# Reading a minibinder's interface with a PRC-barrel protein

The starting design is a 67-residue helical minibinder with no reliably predicted position on its target, an archaeal PRC-barrel domain-containing protein.

Target sequence: MASFSSEIIGRDVVDLEGAMFGVVTDLRLTPTTGVLTHVLVQHTPEIDPERLPWSTRNGIVEVPVSEVDRIANFVHLRR

Starting binder: SNSGLKFFSDELLRKFVKEIAEALGASEKIFERAFELFMEELKNYGENTWGEMEKIAIKILRELMAQ

Predicted structure:
Amino acid sequence: MASFSSEIIGRDVVDLEGAMFGVVTDLRLTPTTGVLTHVLVQHTPEIDPERLPWSTRNGIVEVPVSEVDRIANFVHLRR
Amino acid sequence: SNSGLKFFSDELLRKFVKEIAEALGASEKIFERAFELFMEELKNYGENTWGEMEKIAIKILRELMAQ
Repeated sequence: MASFSSEIIGRDVVDLEGAMFGVVTDLRLTPTTGVLTHVLVQHTPEIDPERLPWSTRNGIVEVPVSEVDRIANFVHLRR
Repeated sequence: SNSGLKFFSDELLRKFVKEIAEALGASEKIFERAFELFMEELKNYGENTWGEMEKIAIKILRELMAQ
């Protein structure tokens, strides 16, 4: 009876070119509707969060779900 | 498109709380009351993280189990 969140948290995140972006640490959602809004990602040291179009707080990038291409062995970003 | 992402439902949230209740050793009666309180508490949030929702569920379950 594994939940959807337990299968995604801890998964590696790669960019469009397959380069390592970070690791999923959490998910943000609207509890009353159950709609997923963001994937929270601890980015790798090589990533400069100021160059990203997404908010970063304490090394955690808030990736909007619209920027996720697909979820497979990795979470694949659209860019 | 976001075809790889899934919407959460009340059924998914119920399963989520039930798994936590089972891990804590809560009775079915305690789980049922905890889920009602959990869903009521979530109405106080516009957005929340999965990790924070887990903390909420654990707190509720532990308080009920201590009664």

All structures and binding effects here are computed, not measured. Each candidate mutates the template, meaning the best binder so far, and is compared with it.

## 1. Positions 7 and 47

Is the predicted effect on affinity of two loop mutations, F to K at position 7 and E to L at position 47, positive, negative or null?

Negative. Neither design has a dependable placement, so contacts cannot explain why.

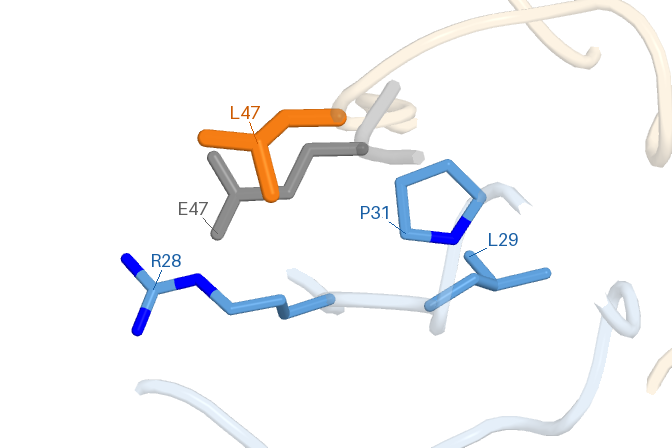
E to L at position 47 near target R28, L29 and P31, with the binders overlaid, the old side chain gray, the new one orange and target residues blue. Here and below, any dashes link polar atoms that lie close in one sampled model; only those that persist from model to model count as bonds in the text.

## 2. Positions 19 and 42

Are two helix mutations, E to Y at position 19 and L to I at position 42, bad news for predicted binding?

Yes, they are. The binder's placement stays uncertain, and so does the cause.

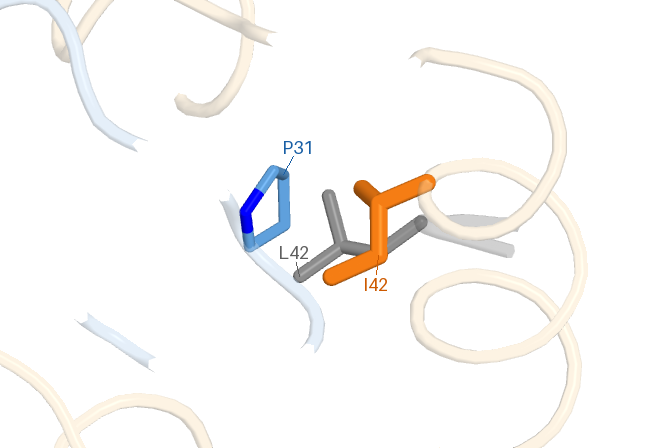
L to I at position 42, beside target P31.

## 3. Position 7

Does F to D at position 7, in a loop, tend to improve or spoil modelled binding?

It tends to spoil it. A charge replaces an aromatic ring, but there is no trustworthy interface to interpret.

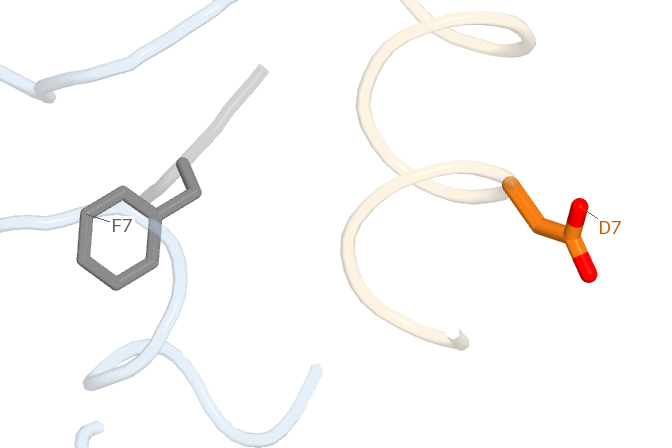
F to D at position 7, with the binders overlaid and no target residue close enough to draw.

## 4. Position 3

Suppose you are considering S to N at position 3, also in a loop. Is this candidate predicted to bind better or worse?

Neither; it is about the same, and still finds no definite site.

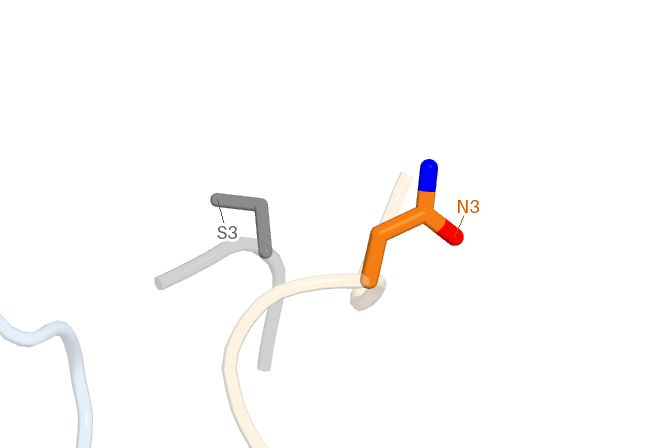
S to N at position 3, with the binders overlaid and no target residue in range.

## 5. Positions 6 and 43

What is the computed effect of K to R at position 6, in a loop, with K to Y at position 43, in helix 2?

Negative, again without reliable contacts to explain it. The starting design remains the template.

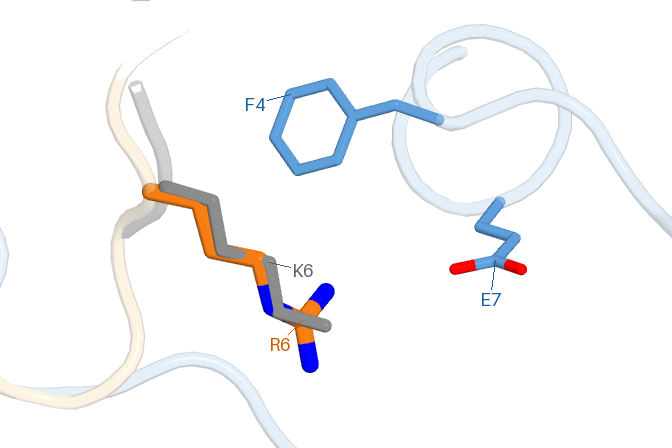
K to R at position 6, near target F4 and E7.

## 6. Position 50

May I ask whether W to V at position 50, in helix 3, is bad news for predicted binding?

No, it is good news, and this candidate becomes the template. The binder now docks in a definite way. Its V50 rests against target S5 and makes backbone hydrogen bonds to target D26 and L27. The smaller side chain probably lets the backbones approach closely enough to pair.

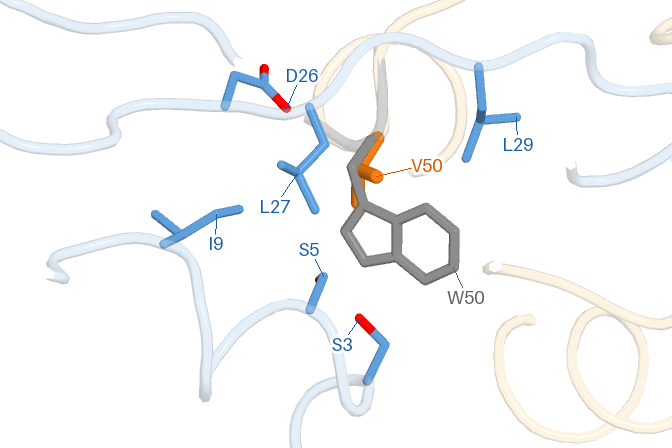
W to V at position 50, among target S5, I9, D26 and L27.

## 7. Positions 19 and 49

Binder E19 touches target M1, and binder T49 lies against target D26 and R28. Do E to V at position 19 and T to K at position 49 improve or spoil modelled binding?

They spoil it badly, and the docking becomes uncertain. Lysine may be repelled by target R28, though neither mutation is tested alone.

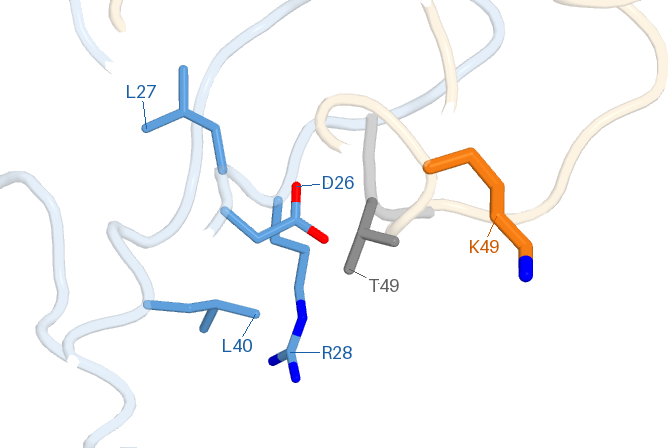
T to K at position 49, near target D26, L27, R28 and L40.

## 8. Positions 47 and 50

Binder E47 contacts target R28 and hydrogen-bonds to target T37, while binder V50 holds target S5, D26 and L27. With E to Y at position 47 and V to R at position 50, is predicted binding better or worse?

Far worse, with no dependable placement left. Arginine may be too large here, as tryptophan seems to be, but the tyrosine could also contribute.

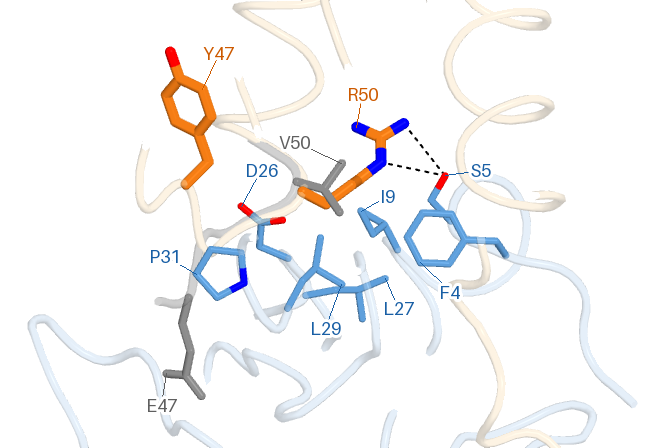
V to R at position 50 and E to Y at position 47, with target S5, I9, D26, L27, L29 and P31.

## 9. Position 48

Binder N48, in a loop, pairs its backbone with that of target L29. Is the predicted effect of N to I at position 48 positive, negative or null?

Strongly positive, making this the template. Binder I48 keeps the hydrogen bond and adds packing against target L29 and P31, a nonpolar patch that likely suits isoleucine better than an amide. Binder F7 also gains contact with target L36, and binder V50 with target I9.

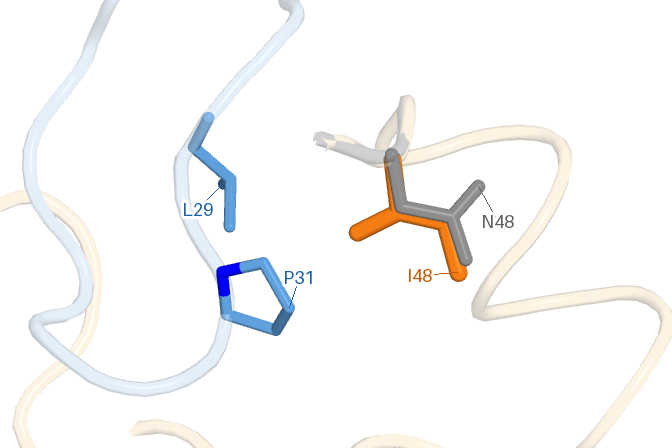
N to I at position 48, beside target L29 and P31.

## 10. Positions 2 and 3

Binder N2 touches target V65 and hydrogen-bonds to the backbone of target V68; binder S3 grazes target V35. Are N to P at position 2 and S to P at position 3 bad news for computed affinity?

Neither good nor bad, so the template stays. Binder P2 only brushes the target and P3 makes no lasting contact, while binder F8 gains target F4. The lost hydrogen bond appears dispensable.

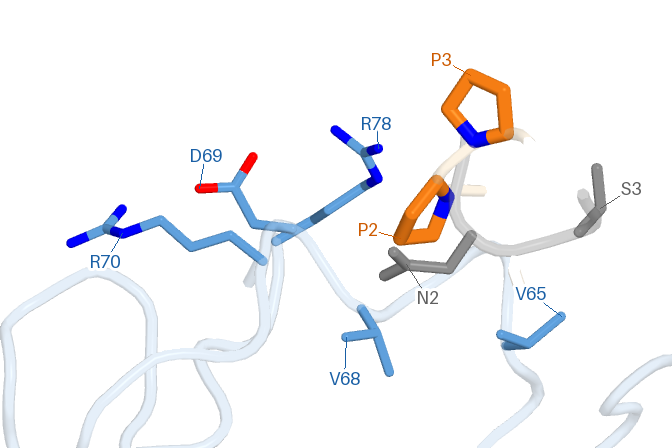
N to P at position 2 and S to P at position 3, near target V65, V68, D69 and R78.

## 11. Position 49

Binder T49 hydrogen-bonds to target D26 and leans on target R28. Does T to H at position 49 improve or spoil predicted binding?

It spoils it severely. Histidine touches target R28 and L40 but loses the hydrogen bond, and binder V50 leaves target I9. A new salt bridge from binder E47 to target R28 does not compensate. Threonine's short reach and hydroxyl probably fit this strand as neither histidine nor lysine can.

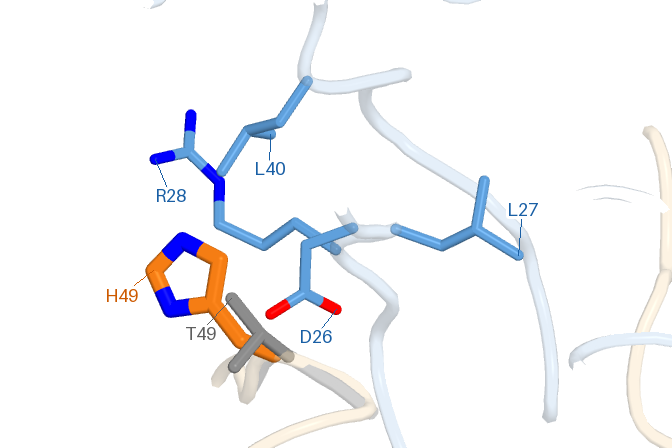
T to H at position 49, with target D26, R28 and L40.

## 12. Position 51

Binder G51, in helix 3, hydrogen-bonds through its backbone to target D26. Is a candidate with G to L at position 51 expected to bind better or worse?

About the same, and it is not kept. Leucine retains the bond and adds contact with target D26, whose charge presumably offers a nonpolar side chain little.

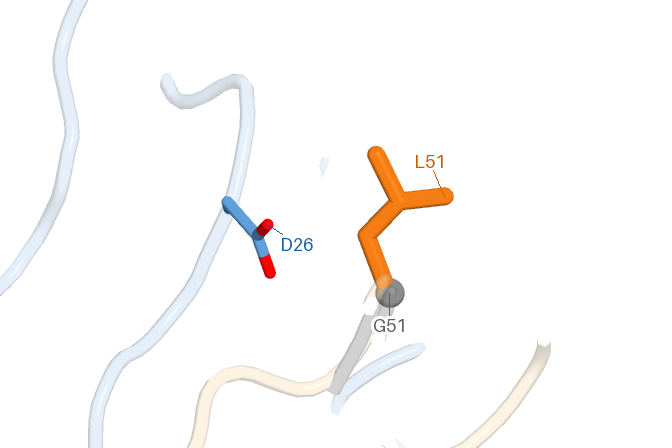
G to L at position 51, beside target D26.

## 13. Position 8

Binder F8, in a loop, sits against target S5 and L29 and pairs its backbone with target G34. Which way does F to N at position 8 move predicted affinity?

Downward. Asparagine merely skims target T32, T33 and G34, and binder F7 loses target I8, L27 and L36, although binder K15 gains target A2. The ring likely anchors the surrounding loop.

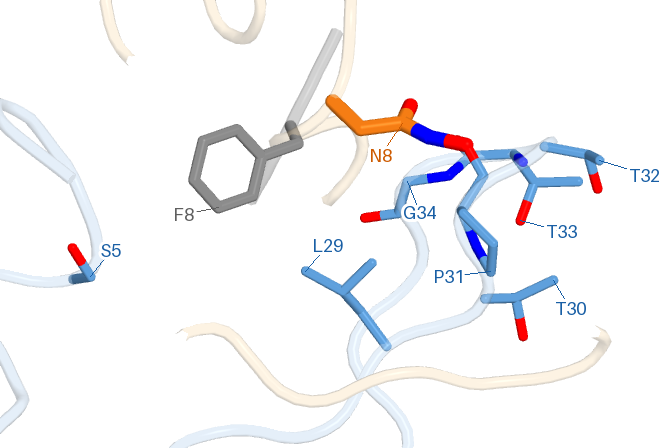
F to N at position 8, near target S5, L29, T32, T33 and G34.

## 14. Positions 2 and 7

Binder N2 meets target V65 and V68. Binder F7 nestles against target I8, L27 and L36, with a backbone bond to target G34. Are N to P at position 2 and F to D at position 7 bad news for modelled binding?

No, they are good news, and both enter the template. The binder shifts: its P2 covers target V65 and V68, while its D7 touches target V35 and hydrogen-bonds to the backbone of target L36. Binder S3 and L5 now engage target I71, and binder E47 releases target T37.

The loop's new fit may explain the gain, but neither mutation can claim it alone. The same aspartate is unfavorable in the starting design, so context seems to matter.

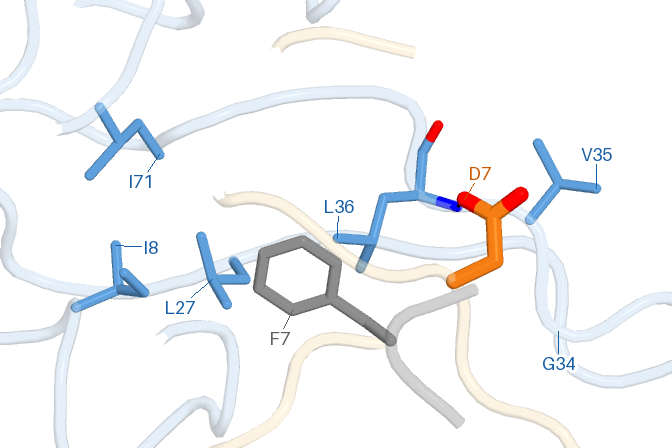
F to D at position 7, among target I8, L27, G34, V35, L36 and I71.

## 15. Positions 8 and 48

Binder F8 contacts target S5, L29, G34 and L36, and binder I48 covers target L29 and P31. Do F to Y at position 8 and I to F at position 48 improve or spoil computed binding?

They spoil it greatly. Both backbone bonds survive, but binder Y8 loses target S5, and binder F48 loses its packing against target L29. Contacts with target F4 and I9 also go from binder L12 and V50, although binder K6 gains target F4. Either larger side chain may disturb a snug fit.

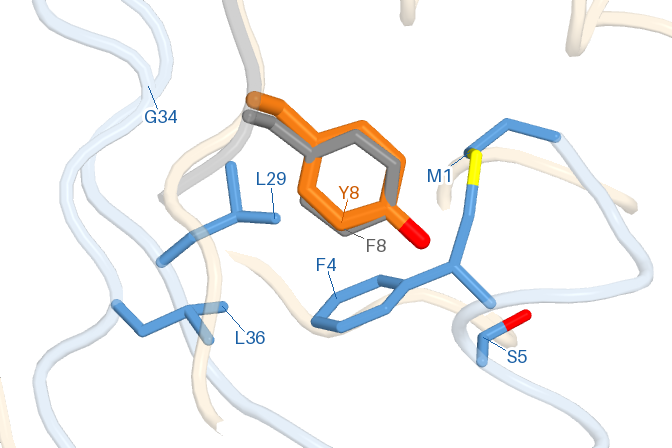
F to Y at position 8, with target F4, S5, L29, G34 and L36.

## 16. Positions 12 and 15

Binder L12 and K15, in helix 1, both touch target F4. With L to D at position 12 and K to R at position 15, is predicted binding better or worse?

Neither, so the template stands. Aspartate still meets target F4, while arginine hardly reaches it. Binder S3 and L5 take up target V68 as binder P2 loses its contacts. This part of the helix seems tolerant.

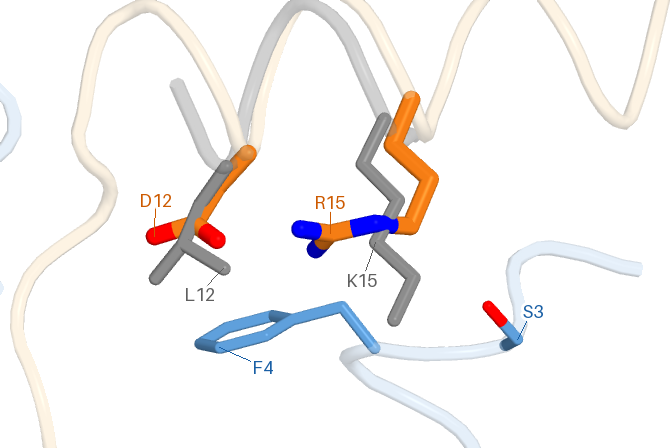
L to D at position 12 and K to R at position 15, near target S3 and F4.

## What this target wants

Candidate 14 is the best overall and is predicted to bind far better than the start. It carries N to P at position 2, F to D at position 7, N to I at position 48 and W to V at position 50.

Final binder: SPSGLKDFSDELLRKFVKEIAEALGASEKIFERAFELFMEELKNYGEITVGEMEKIAIKILRELMAQ

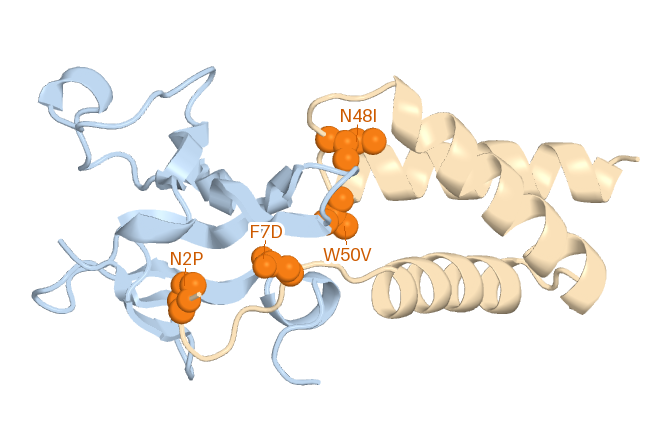
The final complex, with the target pale blue, the binder pale orange and side chains that differ from the start as orange spheres.

The predictions favor a binder whose backbone at positions 48 to 51 hydrogen-bonds along the target strand from D26 to L29. They prefer branched, nonpolar isoleucine at 48, threonine's small hydroxyl-bearing side chain at 49 and compact valine at 50. Phenylalanine at 8 supplies another anchor near target L29 and L36. With these present, proline at 2 and aspartate at 7 are favored as a pair.

Binder positions 12, 15 and 51 tolerate the mutations tried. The predictions argue against bulky side chains at 49 and 50, removing the ring at 8, and enlarging 8 and 48 together.